User: The target is a LexA repressor DNA-binding domain-containing protein from Eubacteriales.

Target sequence: MSDGRLSKKELAVVTGIVGFLHENGFPPTVRELCGLLGYSSTSTVHRYLKRLSENGVISYEPTKPRTLVFHGFID

Starting antibody Fv, numbered sequentially along each chain: VH: QVQLQESGGGLVQPRGSLKLSCAASGFTFSYFRMNWVRQAPGKGLEWVARIRSKFANYATYYADSVRDRFTISRDDSQSMLYLQMNNLKTEDTGIYYCVRLYFWGEESYWGQGTTLTVSS VL: DIQLTQSPSSLAVSAGEKVTMNCKSSQNLLDSILRLNFLAWYRQKPGQSPKLLIYWASFRASGVPDRFTGSGSGTDFTLTISSVQAEDLAVYYCKQDYGLPTFGGGTKLEIK

In silico complex, binder last:
Amino acid sequence: MSDGRLSKKELAVVTGIVGFLHENGFPPTVRELCGLLGYSSTSTVHRYLKRLSENGVISYEPTKPRTLVFHGFID
Amino acid sequence: QVQLQESGGGLVQPRGSLKLSCAASGFTFSYFRMNWVRQAPGKGLEWVARIRSKFANYATYYADSVRDRFTISRDDSQSMLYLQMNNLKTEDTGIYYCVRLYFWGEESYWGQGTTLTVSS
Amino acid sequence: DIQLTQSPSSLAVSAGEKVTMNCKSSQNLLDSILRLNFLAWYRQKPGQSPKLLIYWASFRASGVPDRFTGSGSGTDFTLTISSVQAEDLAVYYCKQDYGLPTFGGGTKLEIK
């Protein structure tokens, strides 16, 4: 499986989501993902999540916590 | 950016005790499970212990070789990881690494290691 | 415990040659929900801490040269170095983190 056309930042976001899901069995909140990624603002993480969602890599409900789903990488 | 620095290694007699420390910086320490990995002289890598994050209520896990002798712990307020080692054996000799194993980002992070020598 | 068996235990090649080394797991490392293999490759140069090369079986870590390629799935995994350089003198370890972590015994690469 290849990461395809994801930027380094987008891949870091995906690894945070995947790692959290594997360890805990539930998705992280955006705030938790901020902490995992080292960002001070959730707006940056929301921007990456939007891009990843548009590409079909993830899905989530922006106004509800813990709704992130990882779908895999697009070929 | 992410830094892990071990300390507390030394020379100890068999059946002795020693406590290792690891100072962490550059990430939100409380969010990450942490590990100790060791390497005996001229040998391969051996995972020793794990402590999970606050999200998993700090659950701990141990390799069979160290169970009941070693205790992993953490202090999230000071971003510190610890390994209390009791009833030490000569086979515990080696370099001990504080490790954030592959889980977050594109890279795992290892300290430089601290050396434990168990010898009479 | 999930056991990882690496082969060969050691090899020596000339600079510029292709190297292939293997890691076999006693259990399937593919997470069926995430569809990712929880298998990584590390390089440990003499006197240094290990450095991550490959994660999820085939993803290169940041800063790792293209000559390093990971492949395989499930129980059988391969690390390939397409054109070995002198700096690649090291011991290479596979590691699984599907369950509690375990490492393979290592493959020592020497450069003639």
């Amino acid at each position: 499986m290849s990461d395809g056309r994801l930027s380094k930042k987008e891949l870091a976001v995906v690894t945070g989501i995947v790692g959290f899901l594997h360890e805990n069995g539930f998705p992280p909140t955006v705030r938790e993902l901020c902490g995992l990624l080292g960002y001070s603002s959730t707006s940056t993480v929301h921007r990456y999540l939007k891009r990843l969602s548009e590409n079909g890599v993830i899905s989530y409900e922006p106004t509800k916590p813990r709704t992130l789903v990882f779908h895999g990488f697009i070929d | 950016q992410v830094q892990l620095q071990e300390s507390g290694g030394g020379l100890v007699q068999p059946r002795g005790s020693l406590k290792l420390s690891c100072a962490a910086s550059g990430f939100t320490f409380s969010y990450f499970r942490m590990n100790w990995v060791r390497q005996a002289p001229g040998k391969g890598l051996e995972w020793v212990a794990r402590i999970r994050s606050k999200f998993a209520n700090y659950a701990t896990y141990y390799a069979d070789s160290v169970r009941d002798r070693f205790t992993i712990s953490r202090d999230d307020s000071q971003s510190m990881l610890y390994l209390q080692m009791n009833n030490l054996k000569t086979e515990d000799t080696g370099i001990y690494y504080c490790v954030r194993l592959y889980f977050w980002g594109e890279e795992s992070y290892w300290g430089q290691g601290t050396t434990l020598t168990v010898s009479s | 415990d999930i056991q990882l068996t690496q082969s060969p235990s050691s090899l020596a090649v000339s600079a510029g040659e292709k190297v292939t080394m293997n890691c076999k797991s006693s259990q399937n490392l593919l997470d069926s929900i995430l569809r990712l293999n929880f298998l990584a490759w590390y390089r440990q140069k003499p006197g240094q801490s290990p450095k991550l090369l490959i994660y999820w079986a085939s993803f290169r870590a940041s800063g790792v040269p293209d000559r390093f390629t990971g492949s395989g799935s499930g129980t059988d995994f391969t690390l390939t170095i397409s054109s070995v350089q002198a700096e690649d003198l090291a011991v290479y370890y596979c590691k699984q983190d599907y369950g509690l972590p375990t490492f393979g015994g290592g493959t020592k690469l020497e450069i003639k």

All structures and outcomes here come from computed predictions, not measurements. What does heavy-chain G105R do?

Model: The mutant ranks lower than the starting design, which remains the working design. Heavy-chain G105, in CDR-H3, hydrogen-bonds through its backbone to target T15. With arginine there, the complex cannot be placed reliably. Glycine probably lets the loop approach the target helix more closely than a long, charged side chain allows.

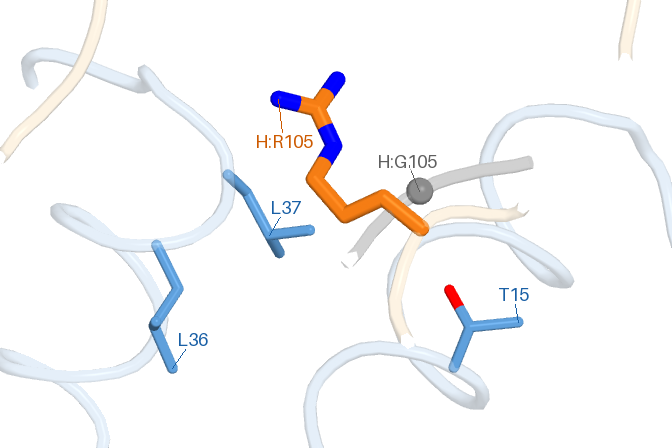
Heavy-chain G105R near target T15, L36 and L37, with the old residue gray, the new one orange and target residues blue. The close-ups each come from a single predicted structure, whose polar contacts are dashed; the discussion ignores those that don't recur across predictions.

User: What about light-chain F59N?

Model: It comes out behind in the prediction. In CDR-L2, F59 rests against target D3, L11 and F73, whereas the asparagine mutant has no dependable pose. A small polar amide is probably a poor substitute for a ring beside the target's leucine and phenylalanine.

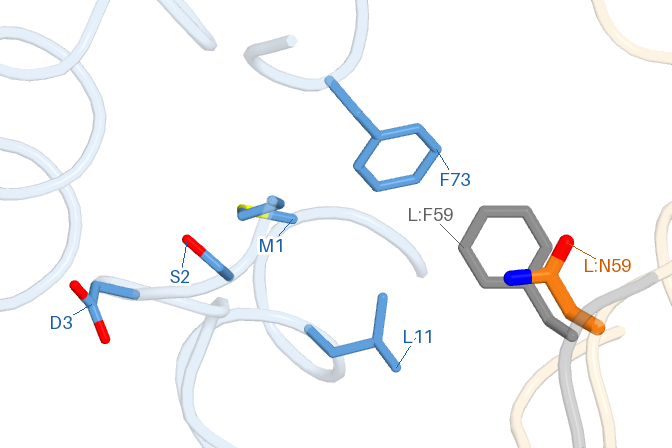
Light-chain F59N with target M1, S2, D3, L11 and F73.

User: And heavy-chain R52F together with light-chain L36E?

Model: The modelled interface deteriorates sharply. Heavy-chain R52, in CDR-H2, forms a salt bridge with target E23 and hydrogen-bonds to its backbone, while light-chain L36, in CDR-L1, lies against target V18 and F70. The mutant's placement is uncertain. Phenylalanine cannot supply those polar bonds, and glutamate brings charge to a hydrophobic patch, so either or both could be responsible.

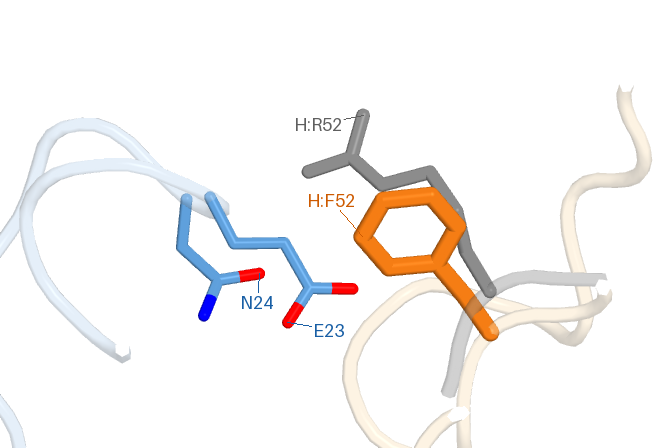
Heavy-chain R52F, overlaid on the earlier pose, with target E23 and N24.

User: How does heavy-chain F55H fare?

Model: It ranks far lower. The CDR-H2 phenylalanine contacts target F20 and E32, and no trustworthy arrangement emerges with histidine. Although histidine keeps a ring, it is smaller and more polar, which suggests that this site depends on a broad hydrophobic face.

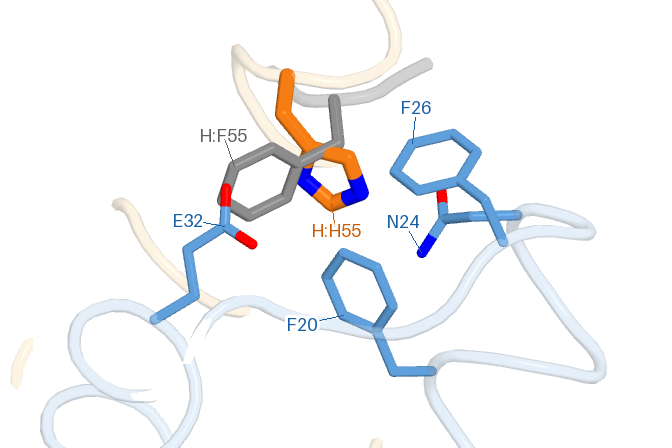
Heavy-chain F55H, overlaid on the earlier pose, with target F20, N24, F26 and E32.

User: What happens with heavy-chain A56R?

Model: The modelled interface improves, and this mutant becomes the working design. In CDR-H2, A56 only grazes target N24. Arginine lies against that residue and hydrogen-bonds to the backbone of target E23 and N24, plausibly because it can reach exposed carbonyls at the end of the helix.

Other contacts shift too. Heavy-chain R33 gains a salt bridge with target E23, and heavy-chain F55 reaches target N24. Light-chain L34 trades target L21 for V18, while light-chain D31 loses its hydrogen bond to target H22.

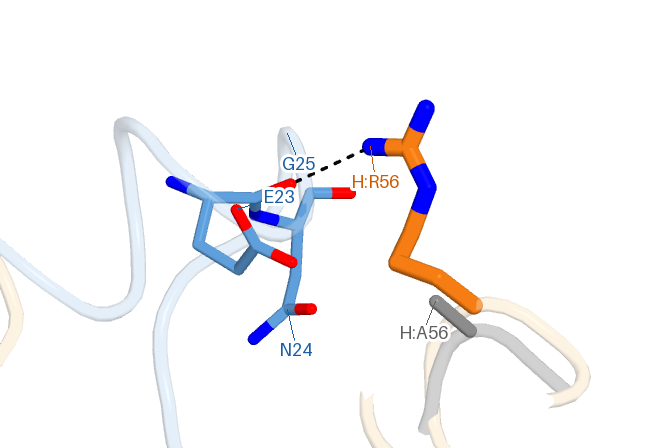
Heavy-chain A56R beside target E23, N24 and G25.

User: What does heavy-chain W104K do on that background?

Model: This mutant comes out behind. In the working design, W104 of CDR-H3 leans on target H22. Lysine instead meets target L37 and hydrogen-bonds to its backbone. Light-chain L36 gains contact with target F73, but heavy-chain F55 loses target N24. The new bond apparently does not make up for losing a large aromatic surface.

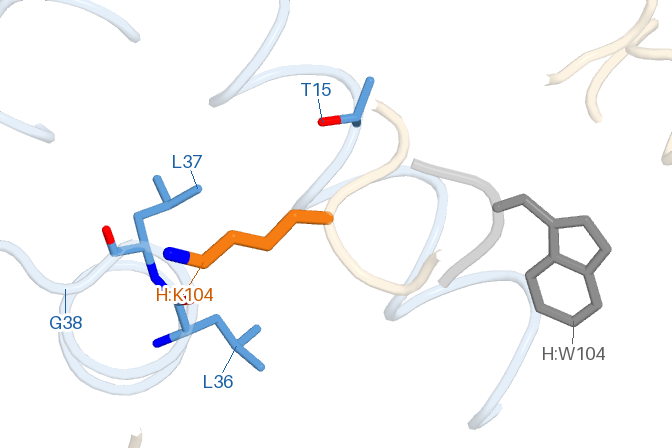
Heavy-chain W104K in the mutant's pose, with target T15, L36, L37 and G38.

User: How about F32Y and R56H, both in the heavy chain?

Model: Together they rank far lower. Beforehand, F32 in CDR-H1 touches target L36, and heavy-chain R56 bonds to the backbone of target E23 and N24. Afterward, the pose is too uncertain to read. Histidine may lack the reach for those bonds, and tyrosine's hydroxyl may sit poorly beside leucine, but their effects cannot be separated.

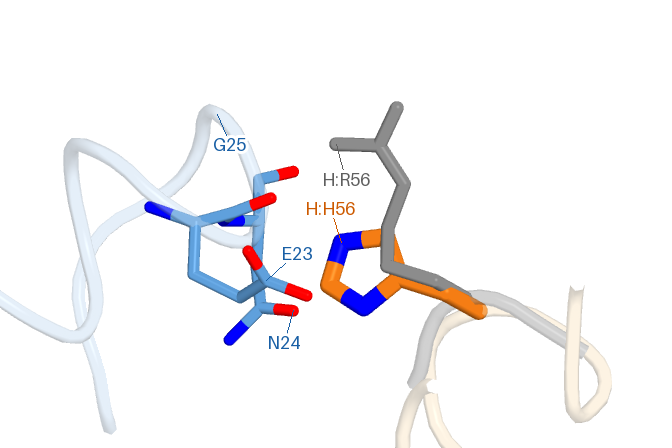
Heavy-chain R56H, overlaid on the earlier pose, with target E23, N24 and G25.

User: And heavy-chain F55K?

Model: The modelled interface deteriorates badly. Heavy-chain F55 now sits among target F20, N24, F26 and E32, and the lysine mutant finds no reliable placement. Lysine could in principle pair with the glutamate, but its result and histidine's both suggest that hydrophobic contact with the target's rings matters more.

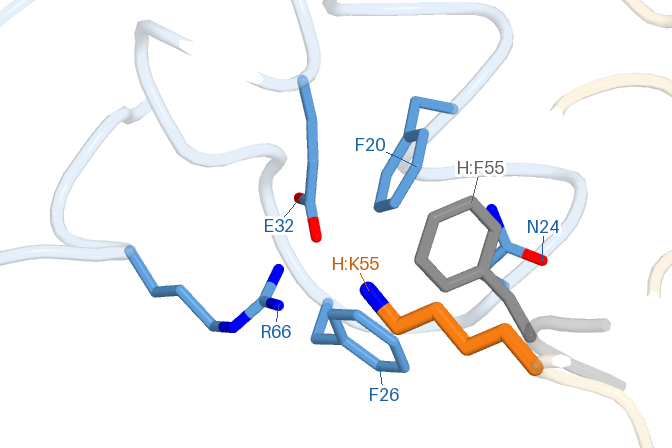
Heavy-chain F55K, overlaid on the earlier pose, with target F20, N24, F26, E32 and R66.

User: What comes of heavy-chain F103Y with light-chain L34I?

Model: The pair falls behind the working design. In CDR-H3, F103 contacts target L36, whereas tyrosine only brushes target G19. In CDR-L1, isoleucine keeps leucine's contacts with target V18 and H22 and adds target F70. The heavy-chain loss may outweigh the light-chain gain, though neither mutation is seen alone.

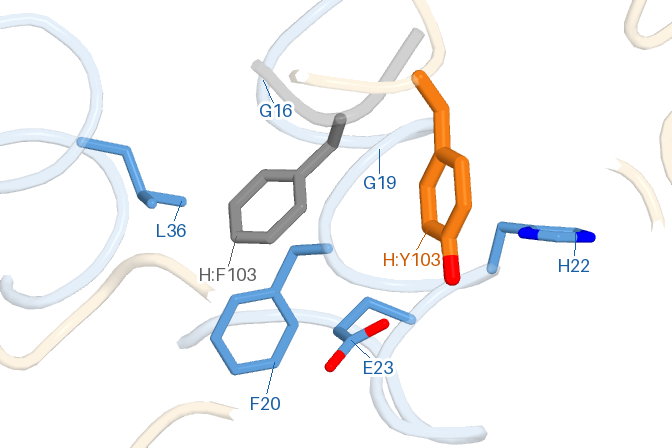
Heavy-chain F103Y among target G16, G19, F20, H22, E23 and L36.

User: What about heavy-chain S53R with light-chain S62L?

Model: That mutant ranks much lower. Both serines are peripheral: heavy-chain S53 in CDR-H2 skims target N24, and light-chain S62 in CDR-L2 skims target K8. The mutant has no credible pose. Larger side chains might crowd the interface or disturb the loops, but such faint contacts do not establish a cause.

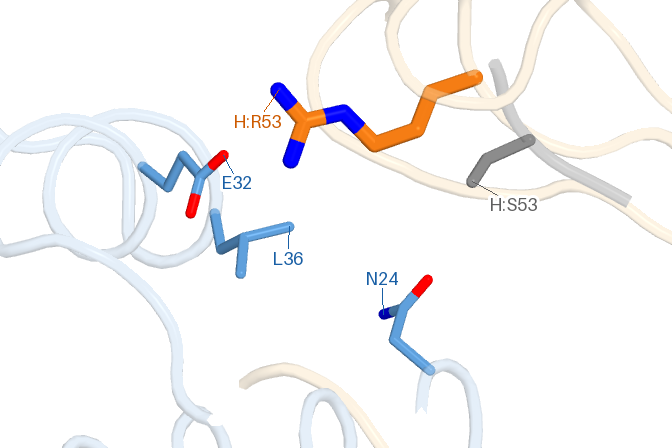
Heavy-chain S53R with target N24, E32 and L36.

User: How does light-chain L34F do?

Model: It comes out ahead in the prediction and joins the working design. Leucine touches target V18 and H22, and phenylalanine keeps both while adding target L21 and F70. The broader ring seems to cover this largely hydrophobic patch more fully.

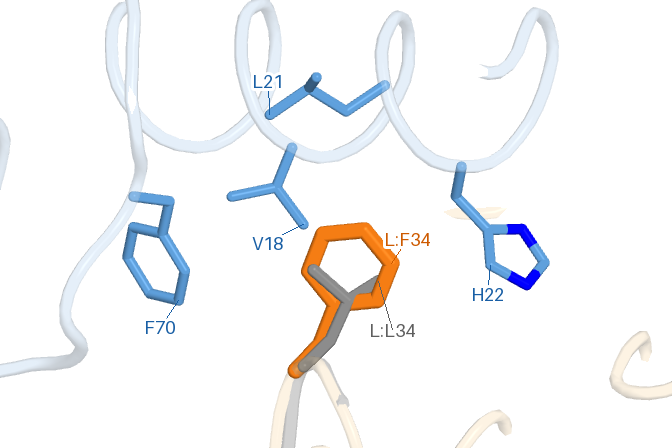
Light-chain L34F with target V18, L21, H22 and F70.

User: And heavy-chain S53A?

Model: It falls far behind. Serine makes only glancing contact with target N24, and alanine does the same with target E23, so the contacts do not explain the drop. Since the arginine-containing mutant also ranks much lower, serine's hydroxyl may help shape CDR-H2.

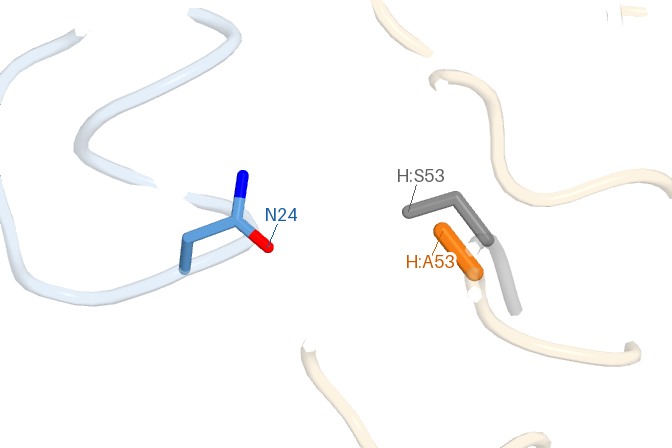
Heavy-chain S53A near target N24.

User: What is the effect of heavy-chain F103K?

Model: The modelled interface deteriorates. In the current working design, heavy-chain F103 lies over target G19, while lysine makes no consistent contact with the target. Glycine leaves a shallow spot on the helix, which probably suits a nonpolar group better than a flexible, charged one.

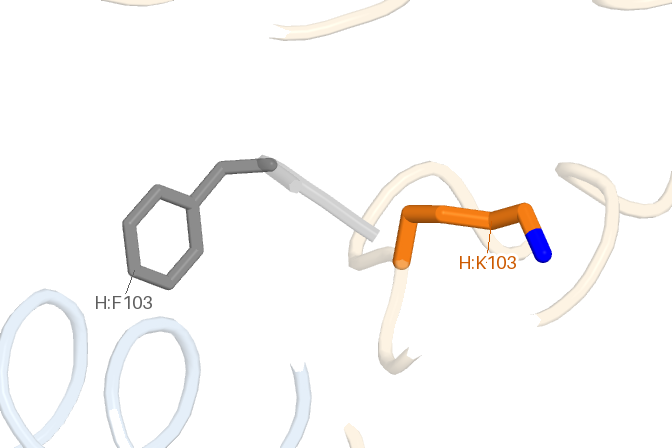
Heavy-chain F103K, with no target residue near enough to be drawn.

User: And heavy-chain F103I?

Model: It ranks about level, so the working design keeps phenylalanine. Isoleucine only grazes target T15 and G19, but neighboring heavy-chain W104 gains contacts with target F20 and E23. Those gains may offset the looser fit against the target's glycine, so a ring does not appear essential here.

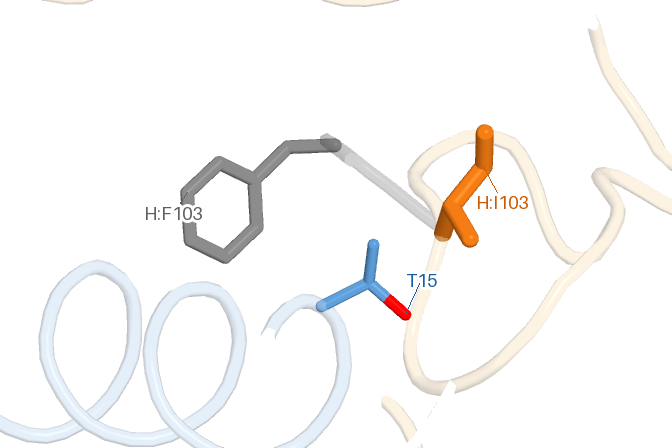
Heavy-chain F103I in the mutant's pose, with target T15.

User: What do heavy-chain R33P and W104Y do together?

Model: The mutant ranks higher, and both mutations are carried forward. In CDR-H1, proline keeps contact with target E23 but gives up arginine's salt bridge. In CDR-H3, tryptophan touches target T15 and G19, whereas tyrosine fits against target G16, G19 and L36 and hydrogen-bonds to the backbone of that G19.

Heavy-chain G105 also regains its backbone bond to target T15, and light-chain L36 and W56 pick up target F70 and V14, respectively. The slimmer ring may seat the loop better, or proline may stiffen CDR-H1, but neither mutation can take the credit alone.

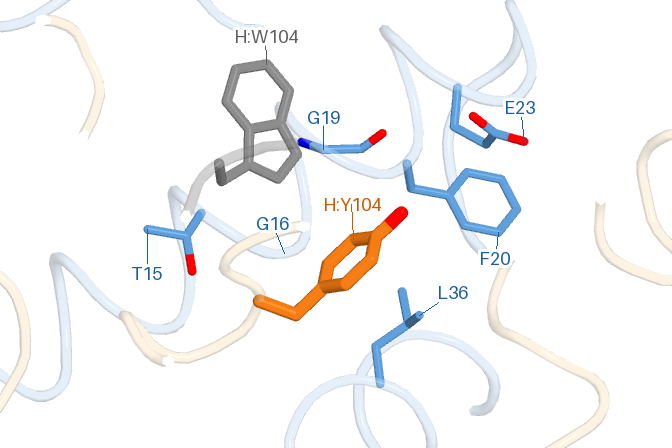
Heavy-chain W104Y in the mutant's pose, with target T15, G16, G19, F20, E23 and L36.

User: How does light-chain L36R fare?

Model: It comes out behind and is not kept. Leucine contacts target F70 and F73, and arginine retains only the latter. Heavy-chain G105 loses its bond to target T15, while light-chain W56 and F59 lose target V14 and F73, respectively. Charge seems ill suited to this aromatic patch, consistent with the earlier mutant carrying glutamate here.

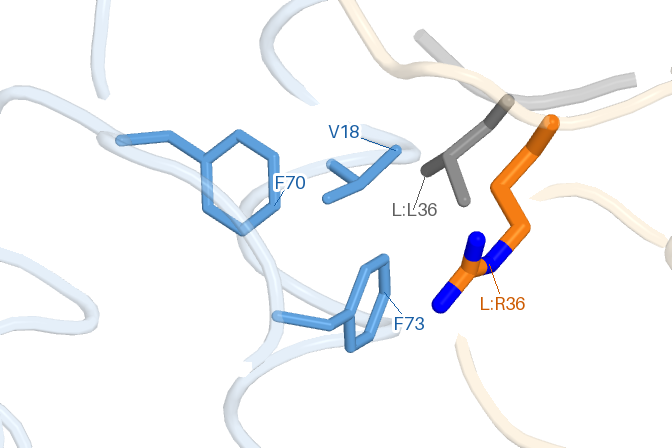
Light-chain L36R with target V18, F70 and F73.

User: Which design is best overall, and what does this target want from a binder?

Model: The best carries heavy-chain R33P, A56R and W104Y with light-chain L34F. It ranks far higher than the start, and its interface is predicted with confidence.

Final design: VH: QVQLQESGGGLVQPRGSLKLSCAASGFTFSYFPMNWVRQAPGKGLEWVARIRSKFRNYATYYADSVRDRFTISRDDSQSMLYLQMNNLKTEDTGIYYCVRLYFYGEESYWGQGTTLTVSS VL: DIQLTQSPSSLAVSAGEKVTMNCKSSQNLLDSIFRLNFLAWYRQKPGQSPKLLIYWASFRASGVPDRFTGSGSGTDFTLTISSVQAEDLAVYYCKQDYGLPTFGGGTKLEIK

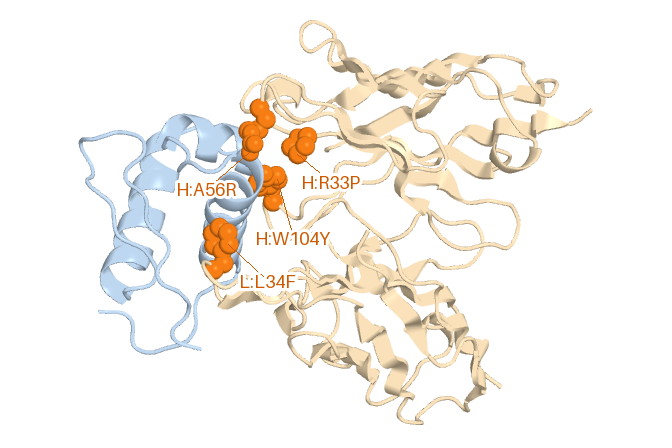
The whole final complex, with the target pale blue, the binder pale orange and the side chains that differ from the start as orange spheres.

The predictions favor hydrophobic cover along the target helix that carries T15, G19 and H22, with polar anchors at its end. Arginines at heavy-chain 52 and 56 provide those anchors around target E23 and N24, while heavy-chain F55 meets target F20 and F26.

In CDR-H3, they favor glycine at 105 for the backbone bond to target T15, and a nonpolar residue, phenylalanine or isoleucine, at 103. Heavy-chain 104 suits an aromatic ring over target G16 and G19, with tyrosine ranking best when accompanied by heavy-chain P33. Light-chain F34, L36 and F59 supply the nonpolar surface for target L11, V18, L21, F70 and F73.

The predictions disfavor charged or polar replacements at heavy-chain 55 and 103 and light-chain 36 and 59, lysine at heavy-chain 104, and arginine at heavy-chain 105. They also favor keeping heavy-chain S53, even though it hardly meets the target.